Nanobody design against glucose-1-phosphate adenylyltransferase

The target, glucose-1-phosphate adenylyltransferase from Lactobacillales (possibly one domain of it): MEYIGEDNELHSRDRSWKIYSKNLIAPPNFITEEASVKNSLVVDGCFVSGKVNHSILSTNVQVKKDAEITDSFIMSGAIIGEGAKIKRAIVGENAVIGDGVEIDGTGKDVQVVGYNEVVGVPNED

The starting binder, a nanobody: DVQLQESGGGLVQAGGSLRLSCAASGSISSFYVVGWWRQAPGKEREFVARITSNGITRLADSVKGRFTISIDSAENTLALQMNRLKPEDTAVYYCFAFNSRNYWGQGTQVTVSS

Structure prediction before any mutation:
Amino acid sequence: MEYIGEDNELHSRDRSWKIYSKNLIAPPNFITEEASVKNSLVVDGCFVSGKVNHSILSTNVQVKKDAEITDSFIMSGAIIGEGAKIKRAIVGENAVIGDGVEIDGTGKDVQVVGYNEVVGVPNED
Amino acid sequence: DVQLQESGGGLVQAGGSLRLSCAASGSISSFYVVGWWRQAPGKEREFVARITSNGITRLADSVKGRFTISIDSAENTLALQMNRLKPEDTAVYYCFAFNSRNYWGQGTQVTVSS
Repeated sequence: MEYIGEDNELHSRDRSWKIYSKNLIAPPNFITEEASVKNSLVVDGCFVSGKVNHSILSTNVQVKKDAEITDSFIMSGAIIGEGAKIKRAIVGENAVIGDGVEIDGTGKDVQVVGYNEVVGVPNED
Repeated sequence: DVQLQESGGGLVQAGGSLRLSCAASGSISSFYVVGWWRQAPGKEREFVARITSNGITRLADSVKGRFTISIDSAENTLALQMNRLKPEDTAVYYCFAFNSRNYWGQGTQVTVSS
């Protein structure tokens, strides 16, 4: 309900005014009591229950309880499972990282999980 | 532990259709991935289709255009609609679910006759 406060005072003269929803933009973030977000950019629509530090979360990312994300770019729609640890990584659009999965690019190369990739399932080919 | 139960298998003529269902002891939407694998006699278990909790589907090339995977939230079931069935689709079909562990059902037999 992005427009709750805006309607009360603007409708004192409403009759012919058109109301067009702008809910085509992602909804606001939901950051839980347990979450910590530091030095990070969190785009609209994210649900964050874990720790996020020095990272970018794109639209509609889900960070489950006890997950930890550091120095990483998490692309739109990705799901980071409970207790997963993501460091120095790029997680592609709509990728799914299972609970407790560790992806750690510390050292040499940034780790990359591809678009629509699921980590932790049997071979799909 | 999670229990998965398949239903809807059976004998069908080539060109026919079947709809498989999988019920979970917990909420099916609580898994990050749910899907179907199958195993024909003498072969390894192979991927058929899966859907993620954010709604992204993937189907094996051999079934694209013929099979559709979906979740029925009201019935708390995973479904596989199988159309234009071929004899090579004959297999035991296993429901699969994933969050931190891989969960498998017992399997349901699908037999496609010529």

Residues are numbered sequentially along each chain, without an antibody scheme. Nothing here is tested at the bench: every structure and every effect on binding comes from computation.

The site is made of target loops. Binder Tyr32, in CDR1, lies against target Ile79, Gly81, Val96, Gly98 and Asp99. CDR2 reaches target Gly77, Asn94, Asn116 and Glu124, CDR3 covers target Gly98, Asp99 and Gly120 to Pro122, and the framework meets target Pro122 and Glu124. Each round mutates the reference, the best binder so far, and is compared with it.

Round 1. Problem: If we make Asn54Ser in CDR2, do we lose affinity? Solution: Yes, predicted affinity falls. Asn54 hydrogen-bonds to the backbone of target Gly77 and rests against target Ile79, whereas serine keeps no lasting contact. It is polar too, but probably too short to span the gap. The starting design remains the reference.

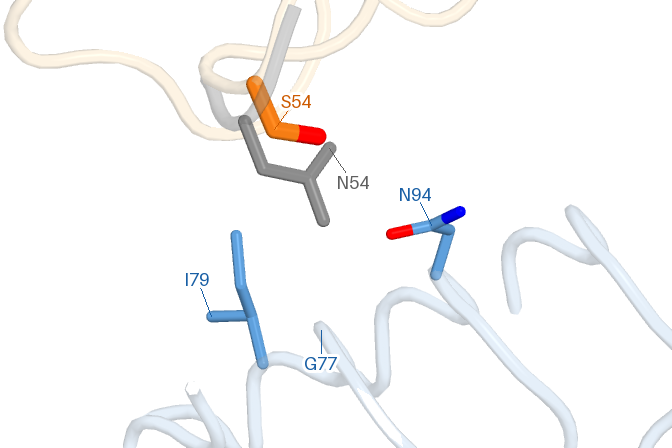
Asn54Ser, with the old side chain in gray, the new one in orange, and target Gly77, Ile79 and Asn94 in blue. Here and below, any dashes link polar atoms that lie close in one sampled model; the discussion ignores those that don't recur across predictions.

Round 2. Problem: Would Thr52Val + Phe98Tyr make this binder worse or better at binding the target? Solution: Worse, by prediction. In the reference, Thr52 of CDR2 meets target Val96, and Phe98 of CDR3 lies over target Gly98, Gly120 and Val121. One mutation removes a hydroxyl and the other adds one, but the variant cannot be placed reliably, so contacts cannot tell us which matters. Neither is kept.

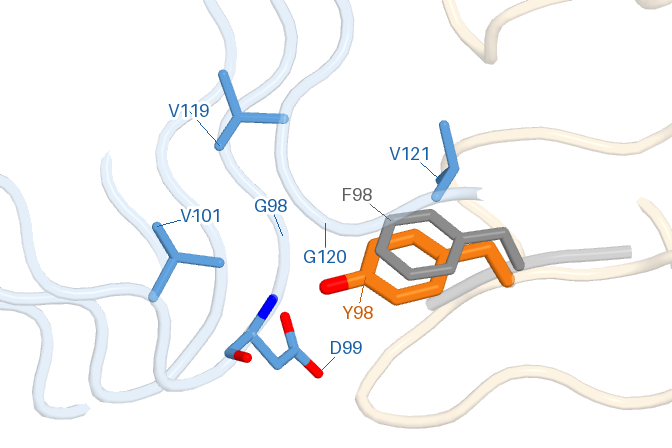
Phe98Tyr beside target Gly98, Asp99, Gly120 and Val121.

Round 3. Problem: Is binding preserved, improved or reduced following Ser100Asn in CDR3? Solution: Reduced, in the model. Like serine, Asn100 touches target Asp99, and it adds a backbone hydrogen bond there. However, binder Asn99 loses its own backbone bond to Asp99, and binder Tyr32 leaves target Gly98. The larger side chain may unsettle its neighbors, and we keep serine.

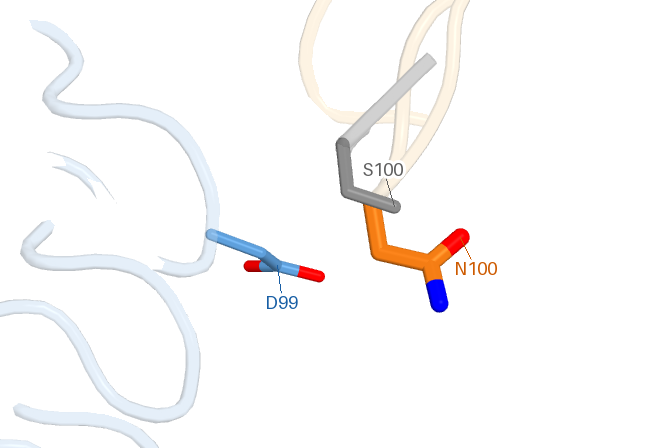
Ser100Asn beside target Asp99.

Round 4. Problem: If Ser53Asp + Asn54Ser + Phe98Tyr went into the binder, would the complex be more or less stable? Solution: Much less stable, the prediction says, with no dependable binding geometry. Ser53 of CDR2 only grazes target Ile79, a hydrophobic neighbor that offers a carboxylate little. Asn54Ser is already unfavorable alone, but we cannot apportion this larger loss. The reference stands.

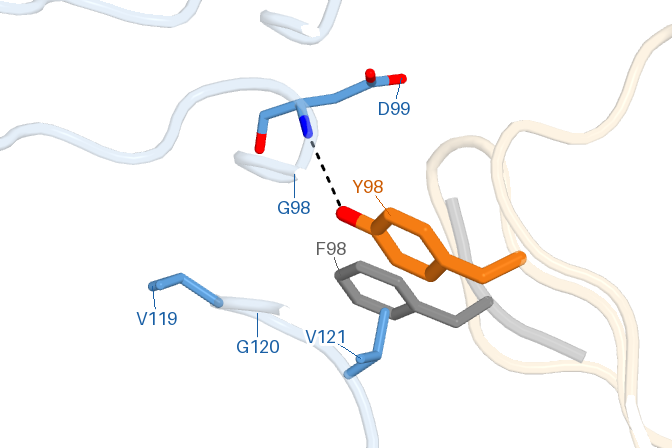
Phe98Tyr with target Gly98, Asp99 and Val119 to Val121.

Round 5. Problem: Does Arg50Tyr + Asn54Phe cost us affinity? Solution: Yes, predicted affinity drops sharply. Arg50 of CDR2 forms a salt bridge with target Glu124 and hydrogen-bonds to the backbone of target Asn116. Tyrosine lacks the charge, and phenylalanine cannot repeat Asn54's bond to target Gly77. The variant's position is uncertain, so these are only plausible causes. We discard both.

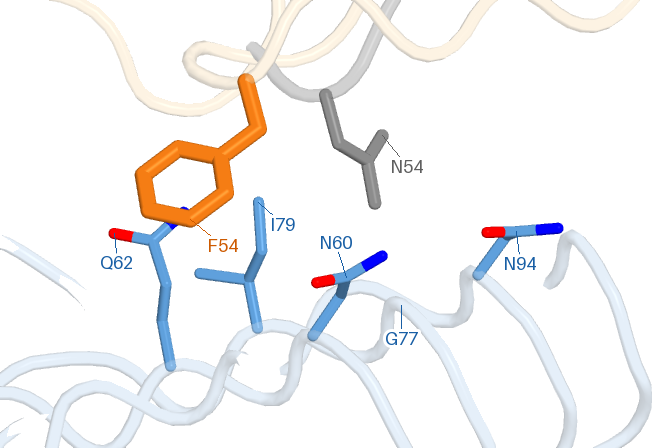
Asn54Phe among target Gln62, Gly77, Ile79 and Asn94.

Round 6. Problem: Hypothetically, would Phe98Asn + Ser100Asp make binding worse or better? Solution: Far worse, as computed, and no convincing complex emerges. Asparagine removes the ring covering target Gly98, Gly120 and Val121, while aspartate puts a negative charge where serine meets target Asp99. Lost burial and repulsion could each contribute. Neither mutation goes forward.

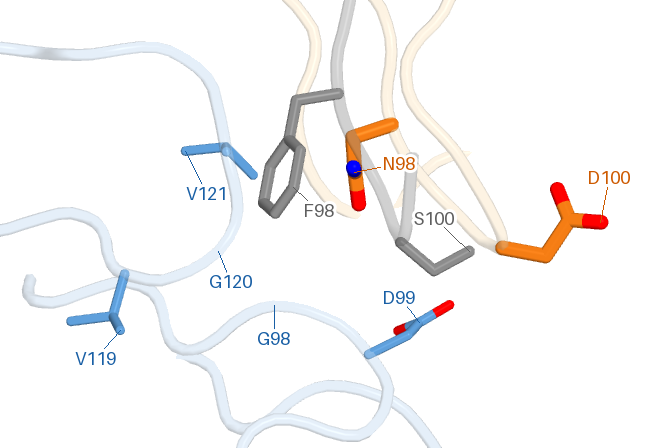
Phe98Asn and Ser100Asp near target Gly98, Asp99, Gly120 and Val121.

Round 7. Problem: Following Val33Met + Phe98His + Asn102Val, is binding preserved, improved or reduced? Solution: The model has it greatly reduced. Val33 of CDR1 sits against target Val118 and Val121, while Asn102 of CDR3 only skims target Gly120 to Pro122. A longer methionine or a more polar ring at 98 might fit this nonpolar patch poorly, but without a trustworthy arrangement we cannot say. The reference is unchanged.

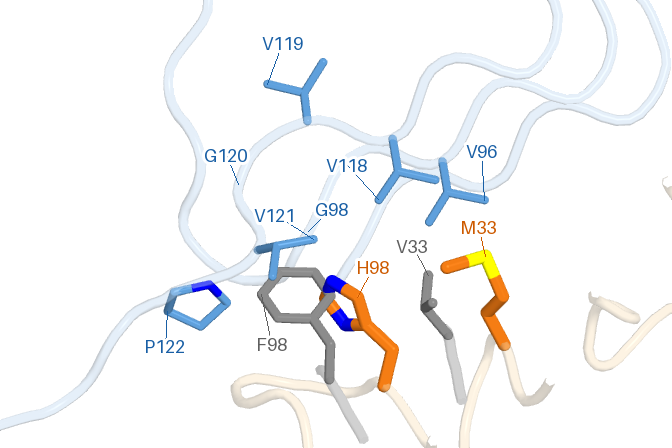
Phe98His and Val33Met with target Val96, Gly98, Val118 and Val121.

Round 8. Problem: With Arg50Lys + Arg58Asn + Asn102His, would the complex be more or less stable? Solution: About equally stable, by prediction. Lys50 keeps the bond to the backbone of target Asn116 but loses the salt bridge to target Glu124. Asn58, in CDR2, gives up arginine's bridges to target Glu124 and Asp125, which His102 merely brushes. The binder settles differently: its Val33 trades target Val118 and Val121 for Val96, and its Asn54 bonds to target Gln62, perhaps compensating. We retain the reference.

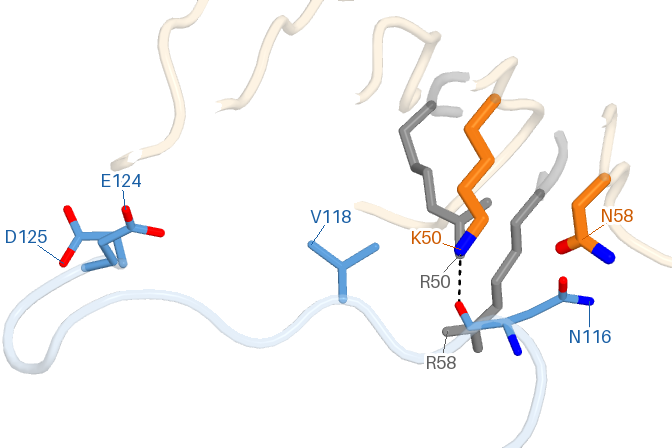
Arg50Lys and Arg58Asn near target Asn116, Glu124 and Asp125.

Round 9. Problem: If we make Ile56Val + Asn99Arg + Asn102Val, do we lose affinity? Solution: No, we gain predicted affinity. Arg99 in CDR3 keeps the backbone bond to target Asp99 and adds salt bridges to target Glu82 and Asp99. Val102 now rests on target Val121, a nonpolar match, while Val56 in CDR2 keeps target Asn94 but releases Asn116. Elsewhere, binder Asn54 bonds to target Gln62 and binder Phe98 reaches target Val118, although some framework contacts lapse. This round cannot divide the credit, and all three mutations enter the new reference.

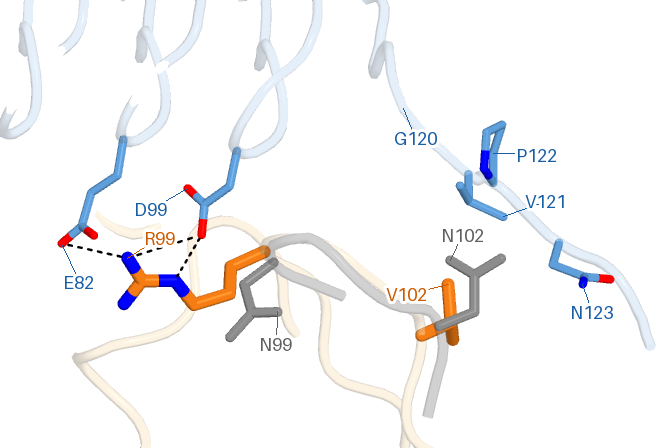
Asn99Arg and Asn102Val with target Glu82, Asp99 and Val121.

Round 10. Problem: Would Phe98Tyr + Arg99Lys + Ser100Val make the binder worse or better? Solution: Far worse, in the model. Tyr98 gains a hydrogen bond to the backbone of target Gly120 but loses target Val118. Lys99 still pairs with target Glu82, yet both the salt bridge and the backbone bond to target Asp99 disappear, and Val100 hardly reaches that residue. Loosening around Asp99 may outweigh the new bond. None is kept.

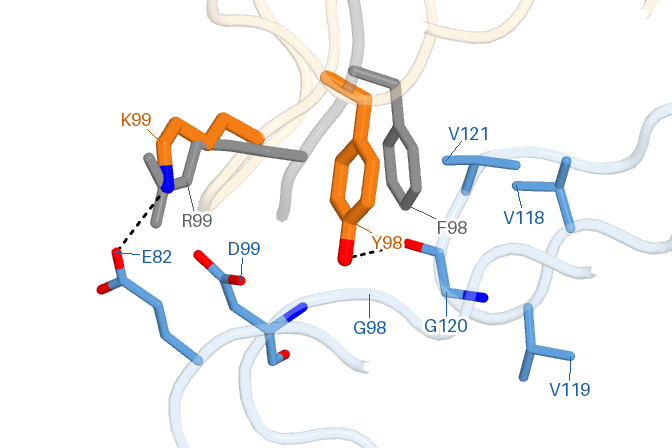
Phe98Tyr and Arg99Lys with target Glu82, Asp99, Val118 and Gly120.

Round 11. Problem: Is binding preserved, improved or reduced following Arg99Ile? Solution: Predicted binding is severely reduced, and the binder has no reliable placement. Isoleucine cannot replace arginine's salt bridges to target Glu82 and Asp99. A branched hydrocarbon probably suits these carboxylates poorly, and it may also disturb the backbone bond to Asp99. Arg99 stays.

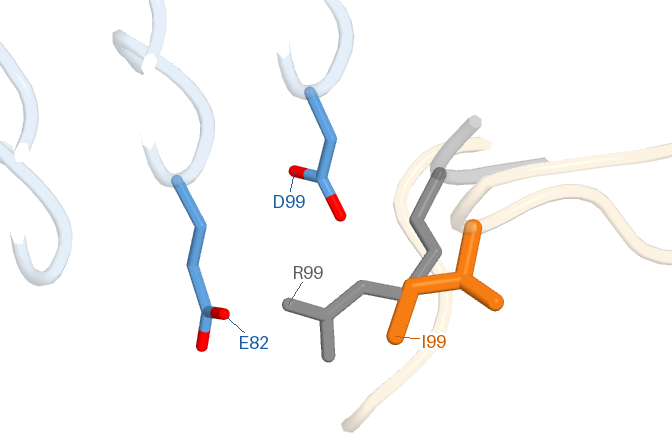
Arg99Ile beside target Glu82 and Asp99.

Round 12. Problem: If Thr52Asn went into the binder, would the complex be more or less stable? Solution: More stable, as computed. Threonine here only brushes target Ile79 and Val96, and asparagine is just as lightly engaged with target Asn94 and Val96, so direct contacts do not explain the gain. Binder Arg50 acquires a further hydrogen bond to target Asn116, while binder Asn54 leaves target Ile79, suggesting a small adjustment of CDR2. Asn52 joins the reference.

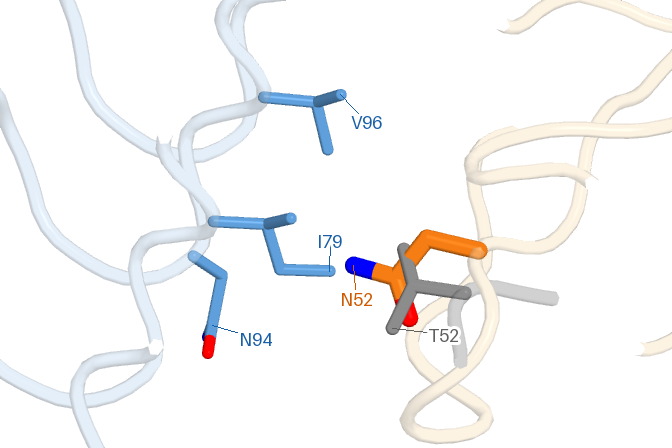
Thr52Asn near target Ile79, Asn94 and Val96.

Round 13. Problem: Do we give up affinity with Val33Phe + Val56Ser + Phe98Asn? Solution: Yes, predicted affinity falls steeply. In the reference, Val33 touches target Val96 and Val118, Val56 meets target Asn94, and Phe98 spans target Gly98, Val118, Gly120 and Val121. A ring at 33 may crowd its site while the other mutations remove nonpolar surface, though the variant's geometry is too uncertain to check. We keep none.

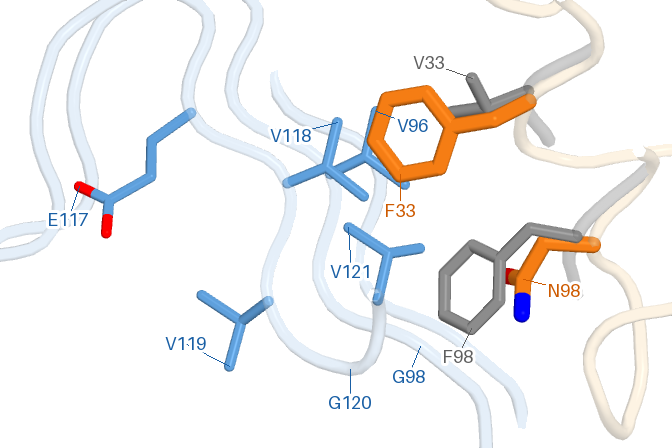
Phe98Asn and Val33Phe, laid onto the reference's pose, with target Val96, Gly98, Val118 and Val121.

Round 14. Problem: Hypothetically, would Arg58Lys + Ser100Ala make binding worse or better? Solution: Better, the model says. Arg58 by now only grazes target Asn116, whereas Lys58 forms a salt bridge with target Glu124. Ala100 keeps serine's contact with target Asp99, so the hydroxyl seems dispensable. The bridge is an appealing explanation, but neither mutation is tried alone. Both enter the reference.

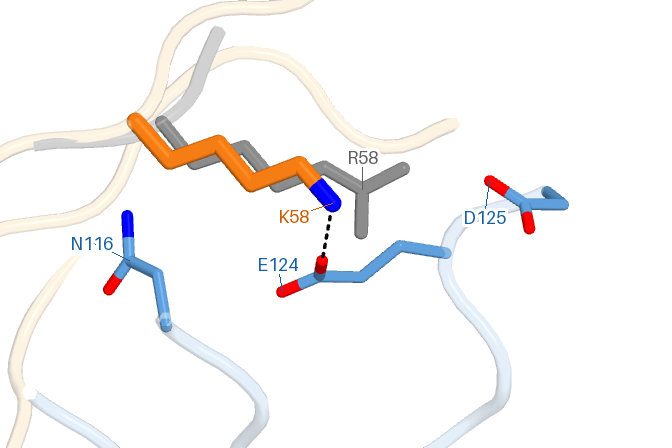
Arg58Lys near target Asn116, Glu124 and Asp125.

Round 15. Problem: After Asn54Phe + Thr57Asn + Phe98Ile, is binding preserved, improved or reduced? Solution: Greatly reduced, by prediction, and the binder is repositioned. Phe54 lies against target Phe47 and Gln62 without asparagine's hydrogen bond to Gln62. Asn57, in CDR2, loses threonine's backbone bond to target Asn116. Ile98 retains target Val118 and Val121 but leaves Gly98 and Gly120, which a flat ring probably covers better. New CDR3 contacts with target Pro122 apparently fail to compensate, and the reference stands.

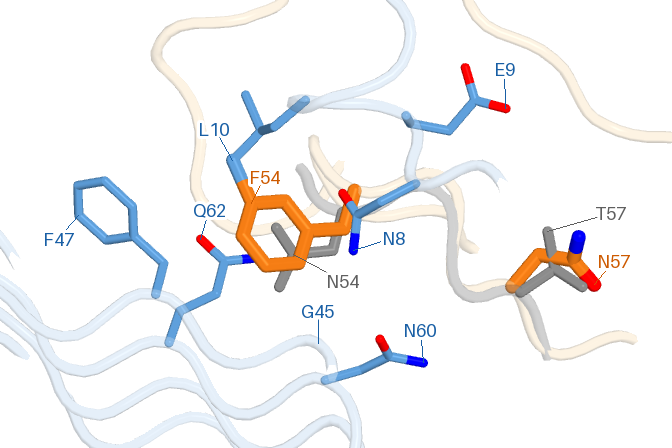
Asn54Phe and Thr57Asn, with the old binder laid onto the new pose, near target Phe47, Asn60 and Gln62.

Round 16. Problem: Would Arg99Asn make the complex more or less stable? Solution: Less stable, in the model. Asparagine preserves the backbone bond to target Asp99, but the salt bridges to target Glu82 and Asp99 vanish, and binder Tyr32 loses target Gly98. This reversal isolates arginine's contribution, which probably lies in its charge and reach. We keep Arg99.

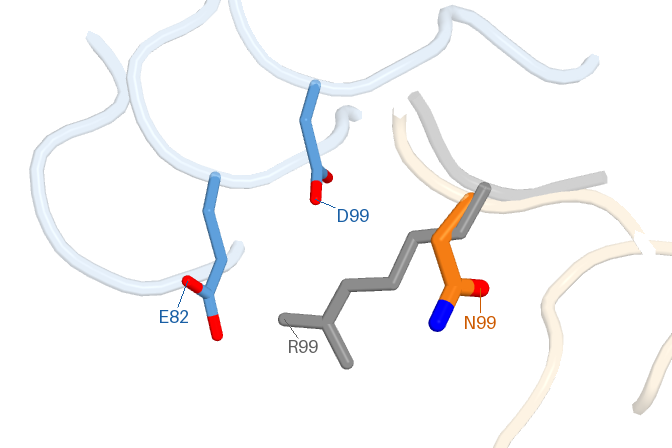
Arg99Asn beside target Glu82 and Asp99.

Round 17. Problem: If we make Asn52His + Val56Thr, do we lose affinity? Solution: Yes, a great deal of predicted affinity. Where Asn52 makes only glancing contact, His52 hydrogen-bonds to target Asn116 and the backbone of target Asn94. Thr56 adds a bond to Asn94 that valine cannot make. Meanwhile the binder's framework lets go: Trp37 loses target Pro122 and Glu124, and Phe47 also loses Glu124. The local gains may come at the expense of the wider fit. Neither mutation is kept.

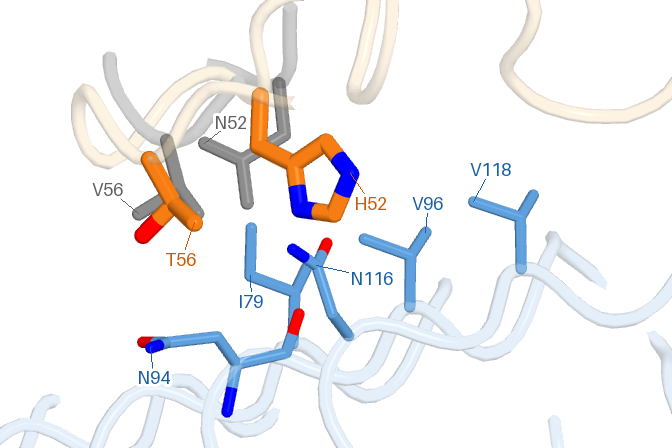
Asn52His and Val56Thr with target Asn94, Val96 and Asn116.

Round 18. Problem: Would Asn54Lys make this binder worse or better? Solution: Far worse, by prediction, with no credible docked arrangement. Asn54 in the reference hydrogen-bonds to target Gln62, a neutral partner, and a long, charged lysine may not fit there. Since serine also fares worse, this position seems to suit a mid-sized neutral amide. Asn54 stays.

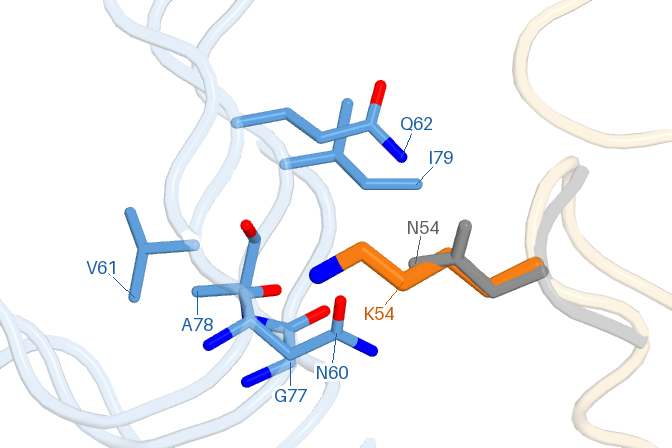
Asn54Lys, laid onto the reference's pose, near target Gln62, Gly77 and Ile79.

The best design overall is the reference from round 14, carrying Thr52Asn + Ile56Val + Arg58Lys + Asn99Arg + Ser100Ala + Asn102Val. It is predicted to bind far better than the start, and its interface is modelled with confidence.

Its sequence: DVQLQESGGGLVQAGGSLRLSCAASGSISSFYVVGWWRQAPGKEREFVARINSNGVTKLADSVKGRFTISIDSAENTLALQMNRLKPEDTAVYYCFAFRARVYWGQGTQVTVSS

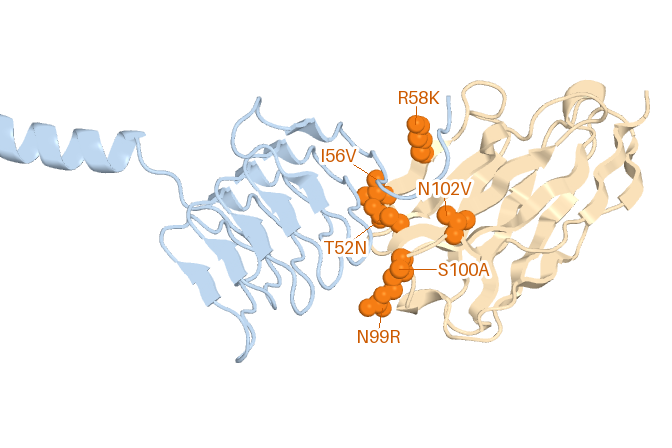
The whole final complex, with the target in pale blue, the binder in pale orange, and side chains that differ from the start as orange spheres.

What does this target want? In CDR3, the predictions favor arginine at 99, facing target Glu82 and Asp99, followed by a small, neutral residue such as Ala100. They favor nonpolar cover for the target's Val96, Gly98, Val118, Gly120 and Val121, supplied by binder Val33, Phe98 and Val102. Every variant that replaces Phe98 fares worse, although it is never mutated alone. Binder Tyr32, never varied, makes broad contact and hydrogen-bonds to target Glu82 and Asp99.

In CDR2, the predictions favor asparagine at 52 and 54, the latter bonding to target Gln62. The best design also uses Val56 against target Asn94, Arg50 and Thr57 to bond with target Asn116, and Arg50 and Lys58 to pair with target Glu124, though round 8 suggests that those salt bridges can be traded.

The predictions argue against shortening or charging position 54, removing the charge at 99, enlarging position 100, and adding hydrogen bonds at the price of existing ones or of the framework contacts made by binder Trp37 and Phe47.